User: One phenylalanine draws the eye on this target, a PadR N-terminal domain-containing transcription regulator. It sits on a helix, an aromatic side chain in a site that also holds histidines and arginines. The binder is a nanobody. Here are the two sequences to start from.

Target: MTLNRKFFLGFIRIHILHKASQGEIYGVQMIKELENHGYEVSPGTMYPILHALEREGFLKSRKENVQGKIRKYYRITGKGQKILTESRKKVSELTREIMV

Starting nanobody: QVQLVESGGGSVQAGGSLRLSCAASGSISRFFAVGWFRQAPGKEREGVAALIIGIDLTYYANSVKGRFTVSLDNAKNTVYLQMNSLKPEDTALYYCAALDARGGTSSDGPLQIYWGQGTQVTVSA

Computed backbone of the complex, before any changes:
Amino acid sequence: MTLNRKFFLGFIRIHILHKASQGEIYGVQMIKELENHGYEVSPGTMYPILHALEREGFLKSRKENVQGKIRKYYRITGKGQKILTESRKKVSELTREIMV
Amino acid sequence: QVQLVESGGGSVQAGGSLRLSCAASGSISRFFAVGWFRQAPGKEREGVAALIIGIDLTYYANSVKGRFTVSLDNAKNTVYLQMNSLKPEDTALYYCAALDARGGTSSDGPLQIYWGQGTQVTVSA
């Protein structure tokens, strides 16, 4: 995995947490959201990331029957909000060092 | 292929304000980051301000913090730099730059940076 790929995978996680801090999210929604920002993320990539974020305690899911299909909704946890805040601080510090 | 065109430069007296615009030929929301750089004659180019798109995170150089504001208007496909309380040392050629996030999680594509041609800002004492 190249440095660029590792960087973008980390940034995708921050994007997901950011959107989850604004309200519940689900996989198809996040794929579309990221595509609008130029990130082509397949379902085969998105769902493992969501699963990992939940396993790490940053997201919590619930299931809902939507027109006969089960949809998994994610919301940010207190632990998730804490890591998002810390991650935003680190991105700001890194950006300052790169820009100077 | 993306083109960036800066506008809004000019001459002002110290203490004045200017707003620079950077219009993109493609969708600007697809970039990882967009930023402003400046270069005065005989000096190195320096970063001024940047916006990390998608997570609403901004960066400012210490020399402009509190005086300059970067913002994005997605509908107009334009990034702005509002420059207030201008000083003679802000005199420089100002460039818009965009860092392309294309390459994603499924490829090894290189990071690409696109530059505009610049707009001159001159601040007289």
């Amino acid at each position: 995995m190249t440095l660029n790929r590792k960087f973008f995978l980390g940034f995708i996680r921050i994007h997901i947490l950011h959107k989850a801090s604004q309200g519940e999210i689900y996989g198809v929604q996040m794929i579309k959201e990221l595509e609008n920002h130029g990130y082509e993320v397949s379902p085969g990539t998105m769902y493992p990331i969501l699963h990992a974020l939940e396993r790490e305690g940053f997201l919590k899911s619930r299931k809902e029957n939507v027109q006969g299909k089960i949809r998994k909704y994610y919301r940010i946890t207190g632990k998730g909000q804490k890591i998002l805040t810390e991650s935003r601080k680190k991105v700001s510090e890194l950006t300052r060092e790169i820009m100077v | 292929q993306v083109q960036l065109v800066e506008s809004g430069g000019g001459s002002v007296q110290a203490g004045g304000s200017l707003r620079l615009s950077c219009a993109a030929s493609g969708s600007i929301s697809r970039f990882f980051a967009v930023g402003w750089f400046r270069q005065a004659p005989g000096k190195e180019r320096e970063g001024v301000a940047a916006l990390i798109i998608g997570i609403d995170l901004t960066y400012y150089a210490n020399s402009v913090k509190g005086r300059f504001t970067v913002s994005l208007d997605n509908a107009k496909n334009t990034v702005y730099l509002q420059m207030n309380s201008l000083k003679p040392e802000d005199t420089a050629l100002y460039y818009c730059a965009a860092l392309d996030a294309r390459g994603g999680t499924s490829s090894d594509g290189p990071l690409q940076i696109y530059w505009g041609q610049g707009t001159q800002v001159t601040v007289s004492a």

Which residue is that phenylalanine, and how far can the answers here be trusted?

Reply: It is Phe11 of the target. His15 and His18 lie further along the chain, and Tyr39 is in a nearby loop. Structures and binding outcomes alike are computed here, and nothing has been measured. Numbers run straight along each chain, without an antibody numbering scheme, and the "p." notation always marks a change in the nanobody. The starting design is the first parent sequence, and the model cannot place it on the target with confidence.

User: Take a candidate with p.Ser29Asp/p.Arg30Leu/p.Ile55Tyr. The first two sit in CDR1, the third in CDR2. What happens when a polar residue becomes acidic, a basic one greasy, and an isoleucine aromatic?

Reply: This candidate is expected to be a weaker binder than the parent sequence, which stays as it is. Neither version has a placement the model trusts, so there are no dependable contacts to compare at any of the three positions. The chemistry changes a lot, but the structures don't explain the drop.

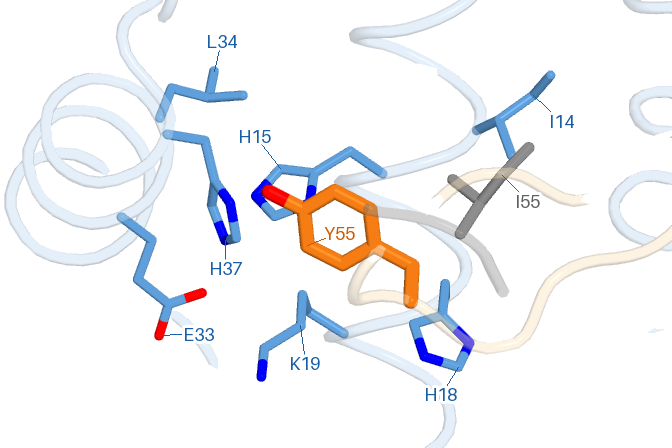
Close-up of p.Ile55Tyr, with the old side chain in gray, the new one in orange and target residues including His15, His18 and His37 in blue. The close-ups each come from a single predicted structure, whose polar contacts are dashed; the text follows the consensus of the predictions, so the two can differ.

User: Now CDR3, with p.Pro110Leu/p.Gln112Phe on the starting design. What do a leucine and a phenylalanine do there?

Reply: Predicted binding is greatly improved, and both changes carry forward into the parent sequence. The nanobody now has a confident placement. Leu110 rests against the target's Phe7 and Leu94, while Phe112 covers Ile98 and Met99. A likely reason is that nonpolar side chains suit this nonpolar part of the target. The two changes arrived together, so their shares can't be separated.

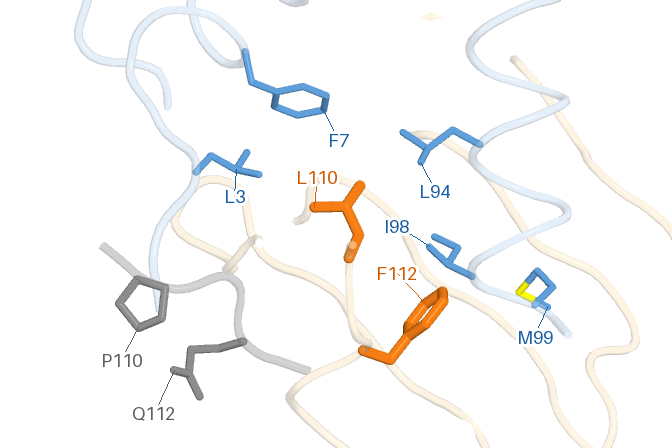
Close-up of p.Pro110Leu/p.Gln112Phe, with the old binder laid onto the new pose and the target's Phe7, Leu94, Ile98 and Met99 drawn.

User: The next candidate has p.Phe32Ala/p.Ile52Tyr/p.Gly54Leu. It trims an aromatic in CDR1 and enlarges two CDR2 residues. How does it fare?

Reply: It is expected to be a weaker binder, and the parent sequence is kept. Phe32 had lain against the target's Phe7 and Phe11, whereas Ala32 only grazes Tyr39. Tyr52 keeps its predecessor's contacts with Phe11, Val91 and Thr95 and adds a hydrogen bond to Thr95. Leu54 gains Phe11 and Tyr39, and its backbone still bonds to His15. The whole pose moves, however, and Ser29 loses its hydrogen bonds to Asn36 and His37. Losing the aromatic ring at 32 may outweigh the gains, though three joint changes can't prove it.

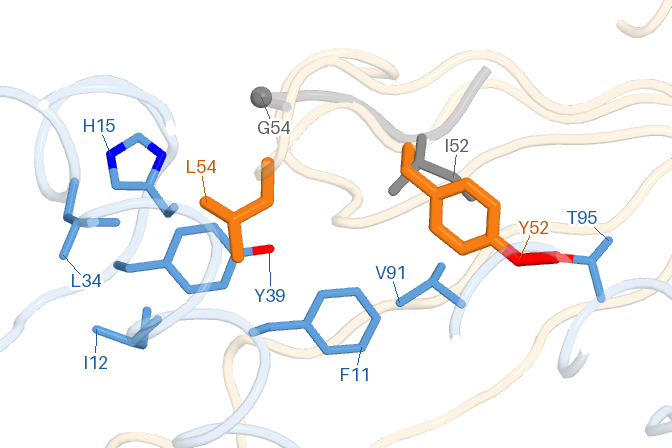
Close-up of p.Ile52Tyr/p.Gly54Leu beside the target's Phe11, His15, Tyr39 and Thr95.

User: What about p.Gly54Ala alone, which adds a single methyl group in CDR2?

Reply: Predicted binding is much reduced, so Gly54 stays. Ala54 touches the target's Phe11 and His37, but the backbone hydrogen bond from this position to His15 disappears. The pose shifts as well: Ser29 loses its bond to the backbone of Asn36, and Arg30 leaves His37 and Gly38. Those losses may contribute. Still, Leu57, Ala101 and Leu111 each pick up a contact, so the size of the drop isn't fully explained.

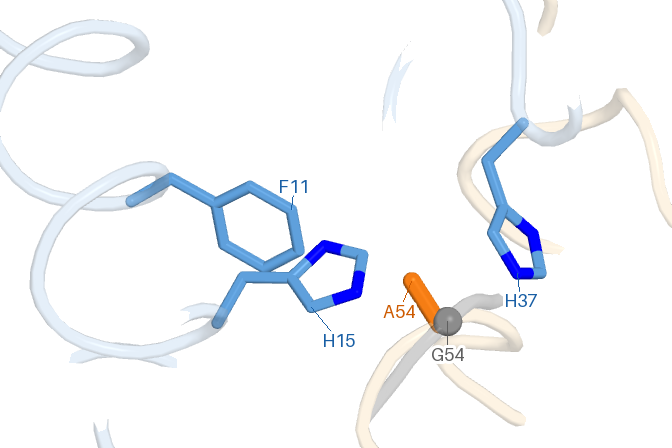
Close-up of p.Gly54Ala with the target's Phe11, His15 and His37.

User: Consider p.Asp56Thr/p.Leu57Asn/p.Gly103Arg, two neighbors in CDR2 and one residue in CDR3.

Reply: This candidate is expected to be a much weaker binder, and the parent sequence stands. In the parent, Asp56 sits against the target's His18 and its backbone bonds to Arg88, while Leu57 covers Arg88 and Val91. Gly103 has no lasting contact. With all three changes the model loses its confident placement. Polar Asn57 is probably a poorer partner for Val91 than leucine, but the blame can't be divided among the three.

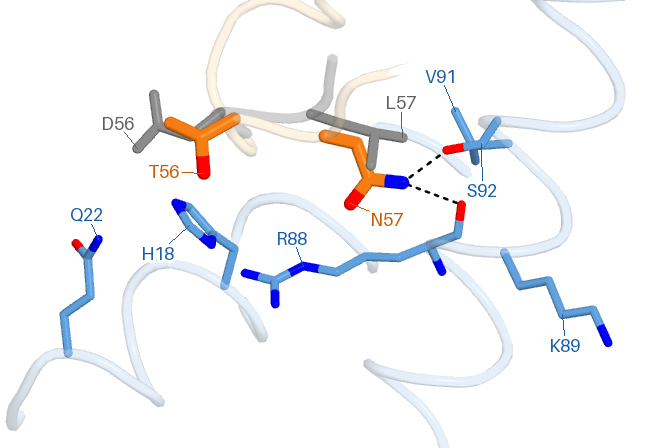
Close-up of p.Asp56Thr/p.Leu57Asn near the target's His18, Arg88, Val91 and Ser92.

User: And p.Asp56Asn/p.Gly104Asn/p.Ser106Val? Asparagine is close to aspartate in size but carries no charge.

Reply: Predicted binding is again much reduced, and nothing carries forward. Asp56 starts with the same contacts to His18 and Arg88, while Gly104 and Ser106 hold nothing steadily in the parent. The candidate has no confident placement, so its new contacts can't be read. Losing a negative charge near the target's basic Arg88 may hurt, but no candidate here tests position 56 by itself.

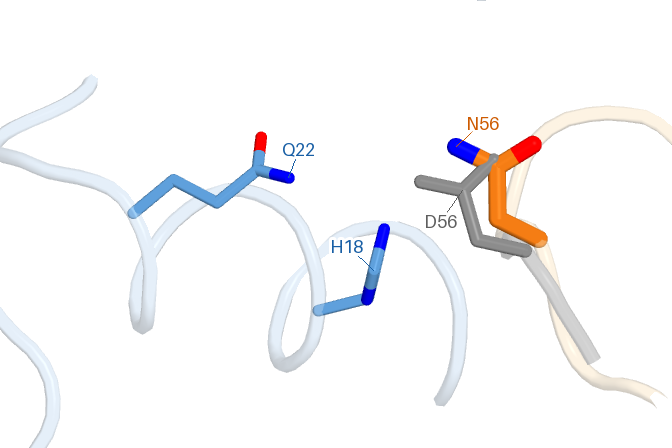
Close-up of p.Asp56Asn with the target's His18 and Gln22.

User: Back in CDR3, what does p.Thr105Phe/p.Ser106Asn/p.Leu110Asp do? One residue becomes aromatic, one stays polar and one becomes acidic.

Reply: It is expected to be a much weaker binder, so the parent sequence is unchanged. Phe105 gains the target's Phe7, Phe8 and Tyr39, where Thr105 merely brushed Asn4. Residue 106 has no steady contact before or after. Asp110 gives up leucine's hold on Phe7 and Leu94, and as the pose shifts, Phe112 leaves Ile98 and Met99. A charged side chain is probably ill suited to the nonpolar surface under position 110, although the changes came as a set.

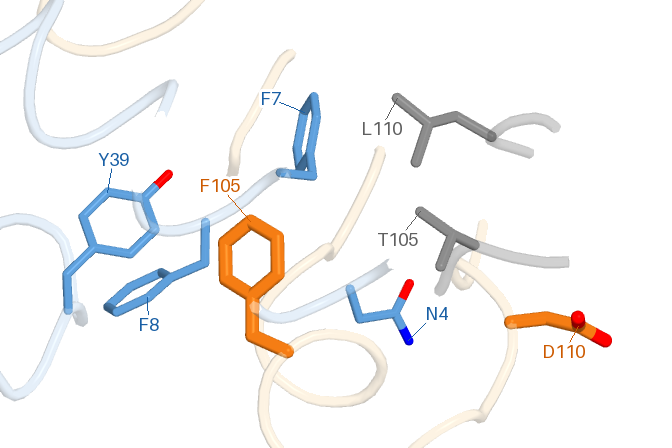
Close-up of p.Thr105Phe/p.Leu110Asp, with the old binder laid onto the new pose and the target's Asn4, Phe7, Phe8 and Tyr39 drawn.

User: Next is p.Ala33Leu/p.Leu111Val, which enlarges a CDR1 residue and trims one in CDR3. Does either matter?

Reply: Predicted binding is improved, and both changes join the parent sequence. Ala33 had no steady contact, while Leu33 reaches the target's Thr95. Position 111 has none in either version. Elsewhere Leu99 gains Ile98 and Ile55 loses Ile14. The larger nonpolar side chain at 33 may help by filling space, but the pair wasn't separated.

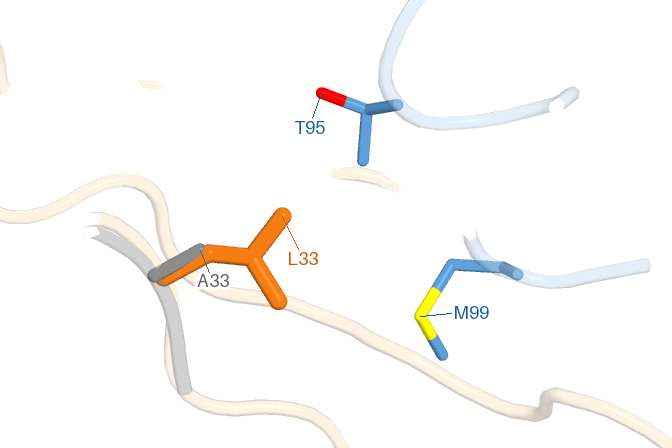
Close-up of p.Ala33Leu with the target's Thr95 and Met99.

User: Put p.Gly54Ala on this parent sequence, which now has Leu33 and Val111. What does the methyl group do in that setting?

Reply: Here the candidate is expected to be a stronger binder, and Ala54 carries forward. In this parent, Gly54 only skims the target's His15, His18 and His37, with no backbone hydrogen bond to His15 left to lose. Ala54 settles against Phe11, His15 and His37. Ile52 does lose Thr95, and Asp56 loses His18. The small nonpolar side chain probably suits Phe11. The same change was predicted to be harmful before Leu33 and Val111 were present, and the contacts don't settle why the effect reverses.

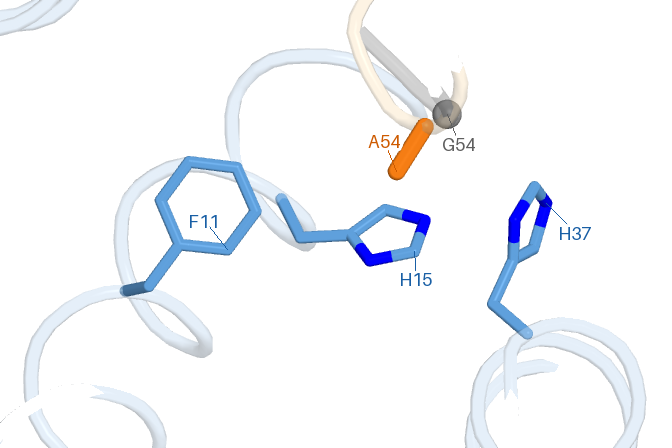
Close-up of p.Gly54Ala on the parent with Leu33 and Val111, showing the target's Phe11, His15 and His37.

User: Does p.Gly104Val, a bulkier residue in CDR3, change anything?

Reply: Predicted binding is essentially unchanged, and Gly104 is retained. The glycine grazes the target's Arg5, while Val104 rests against Asn4 and Phe8. The extra contact brings no visible benefit, and the structure doesn't say why.

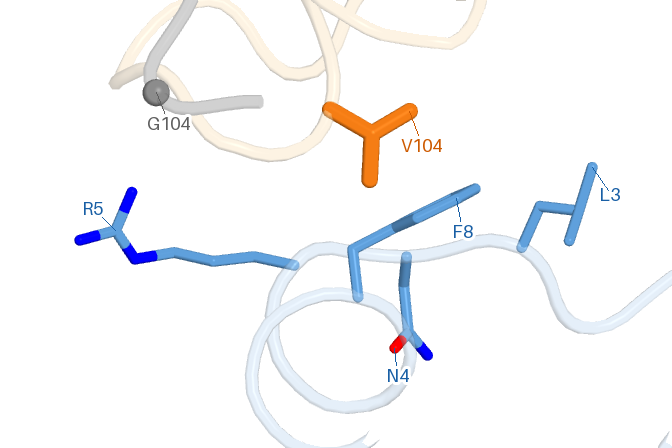
Close-up of p.Gly104Val, with the old binder laid onto the new pose and the target's Asn4, Arg5 and Phe8 drawn.

User: How about p.Thr105Gln/p.Ser107Gly, a longer polar side chain and the loss of another?

Reply: This one is about level with the parent sequence in predicted binding, and neither change is kept. Thr105 and Ser107 each lightly touch the target's Asn4, and their replacements hold nothing steadily. Such faint contacts probably contribute little.

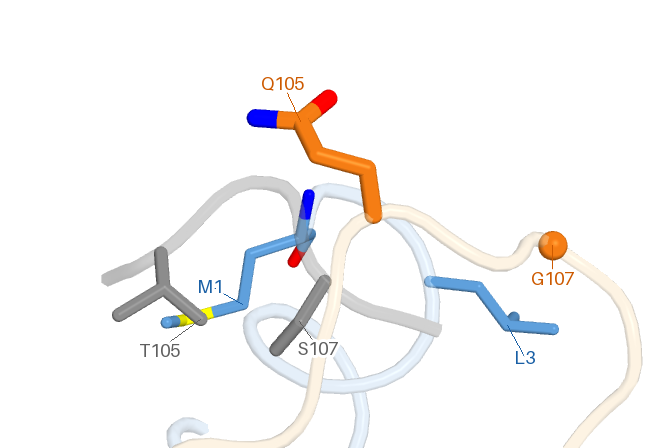
Close-up of p.Thr105Gln/p.Ser107Gly, with the old binder laid onto the new pose and the target's Met1 and Leu3 drawn.

User: Try p.Leu57Val/p.Ser107Gly. Valine is also nonpolar, but shorter than leucine.

Reply: Predicted binding is reduced, and the parent sequence remains. Leu57 covers the target's Arg88 and Val91; Val57 touches Arg88 and Ser92 instead. Gly107 still grazes Asn4, as serine did. Ile55 gains Val91 and the backbone of Thr58 bonds to Ser92, but Leu99 loses Ile98. The shorter valine may fill its place less well. Ser107Gly was neutral alongside Thr105Gln, which points toward position 57 without proving it.

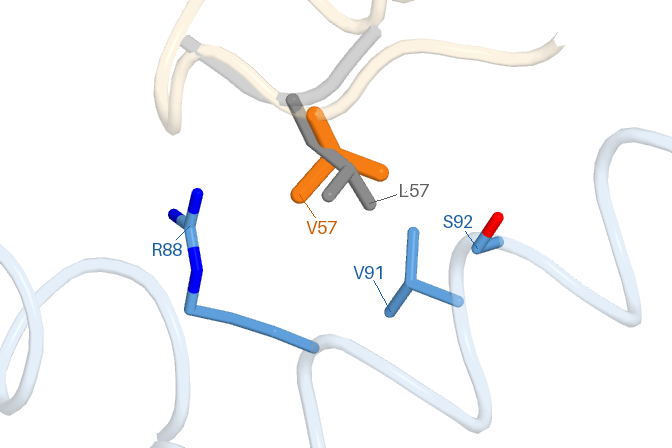
Close-up of p.Leu57Val with the target's Arg88, Val91 and Ser92.

User: What does p.Ala54Ser/p.Gly104Val do, with a hydroxyl replacing the methyl group in CDR2?

Reply: It is expected to be a weaker binder, so Ala54 and Gly104 stay. Ser54 keeps the target's His37 but gives up Phe11 and His15, and Val104 rests against Phe8. Arg30, Leu33 and Leu99 also lose their contacts with Gly38, Thr95 and Ile98 respectively. Since Gly104Val alone changed little, suspicion falls on serine, whose polar group is probably less at home beside Phe11.

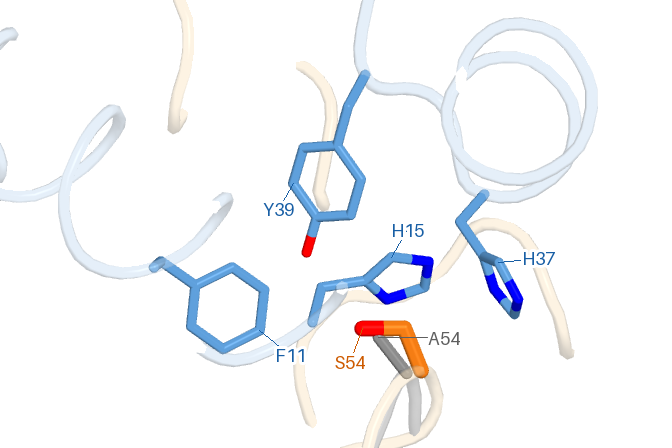
Close-up of p.Ala54Ser with the target's Phe11, His15, His37 and Tyr39.

User: Now p.Ile52Val/p.Leu99Ile/p.Thr105Gln, two nonpolar swaps and one polar one.

Reply: Predicted binding is improved, and all three changes enter the parent sequence. Val52 keeps the target's Phe11 and adds Val91, which Ile55 now reaches too. Ile99 stays against Ile98, while Gln105 gives up a faint touch on Asn4. The reshaped nonpolar side chains may fit slightly differently against this surface, but no single change can claim the gain.

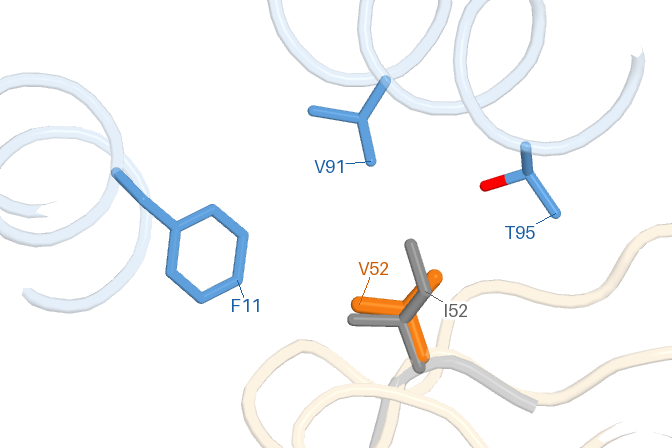
Close-up of p.Ile52Val with the target's Phe11, Val91 and Thr95.

User: And p.Ala101Val/p.Ser107Asn in CDR3?

Reply: There is no real difference in predicted binding, and the parent sequence is kept. Val101 lies against the target's Tyr39 just as alanine does. Asn107 brushes Thr2, where serine brushed Leu3. With the main contact preserved, a flat result is unsurprising.

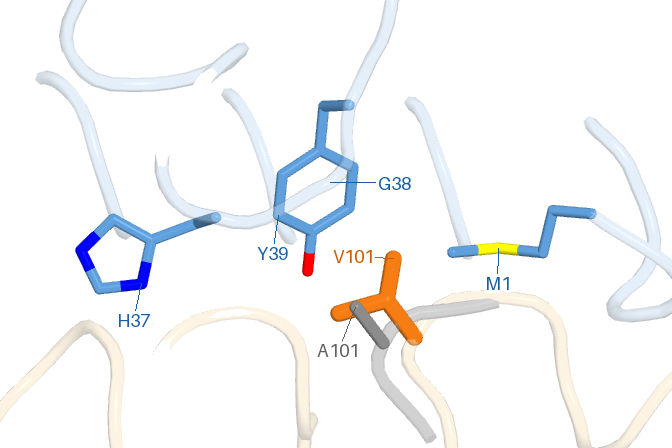
Close-up of p.Ala101Val with the target's His37, Gly38 and Tyr39.

User: What of p.Ala54Ser/p.Leu57Val/p.Ser107Gly, combining two CDR2 changes with one in CDR3?

Reply: The candidate is expected to be a weaker binder, and none of it is kept. Ser54 forms a hydrogen bond to the target's His15 and stays against His37, but loses Phe11. Val57 keeps leucine's contacts with Arg88, Val91 and Ser92, and residue 107 grazes Leu3 either way. Ala101 gains Gly38. The new hydrogen bond probably doesn't repay the lost nonpolar contact with Phe11, though valine may share the blame.

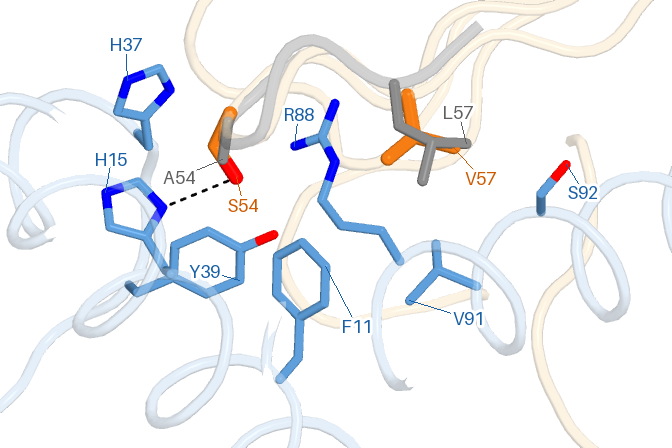
Close-up of p.Ala54Ser/p.Leu57Val with the target's Phe11, His15, Arg88 and Val91.

User: Which sequence is the overall best, and how does it sit on the target?

Reply: It is the parent sequence that gained Val52, Ile99 and Gln105, on top of Leu33, Ala54, Leu110, Val111 and Phe112. It is predicted to bind far better than the starting design, and the model places it with confidence.

Best design: QVQLVESGGGSVQAGGSLRLSCAASGSISRFFLVGWFRQAPGKEREGVAALVIAIDLTYYANSVKGRFTVSLDNAKNTVYLQMNSLKPEDTALYYCAAIDARGGQSSDGLVFIYWGQGTQVTVSA

In CDR1, the Ser29 and Arg30 side chains bond to the backbone of the target's Asn36 and Glu35, and Phe32 covers Phe7 and Phe11. In CDR2, Ile55 lies among Phe11, Ile14, His18 and Val91, and Tyr59 meets Thr95, Arg96 and Met99. In CDR3, Leu110 rests against Phe7 and Ile98, and Phe112 against Ile98 and Met99.

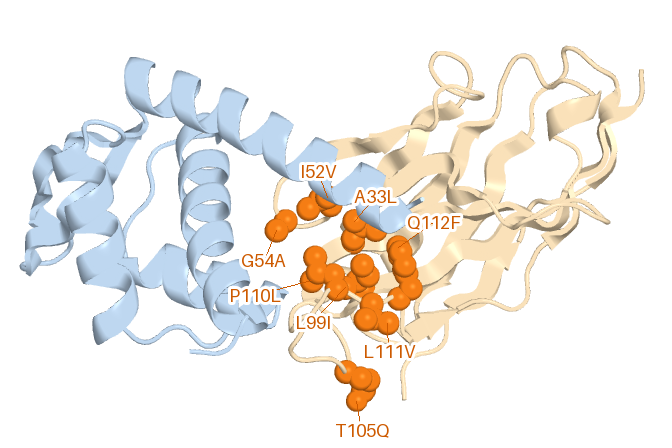
The whole final complex, with the target in pale blue, the binder in pale orange and the side chains that differ from the start as orange spheres.

User: So what does this target want from a binder?

Reply: The predictions favor a nonpolar core with a polar rim. Positions 110 and 112 want greasy side chains, leucine and phenylalanine here, against Phe7, Leu94, Ile98 and Met99. An acidic residue at 110 is best avoided. Phe32 looks worth keeping for Phe7 and Phe11, though its removal was only tried alongside other changes.

In CDR2, position 54 favors a small nonpolar alanine by Phe11, His15 and His37. That holds only with Leu33 and Val111 in place, and both candidates with serine there came out weaker. Leucine looks preferable to valine or asparagine at 57, beside Arg88 and Val91. Aspartate seems the safer choice at 56, near Arg88, but neither replacement was tested alone. Valine at 52 and isoleucine at 99 suit the nonpolar surface, with their separate effects unknown.

At the rim, Ser29 and Arg30 supply hydrogen bonds around Glu35, Asn36 and His37, and they were changed only before a confident pose existed. Positions 104 and 107 seem more forgiving: valine at 104 alone was neutral, as were two pairs that changed 107. Effort there promises less than protecting the nonpolar core, and an added contact is no guarantee of stronger predicted binding.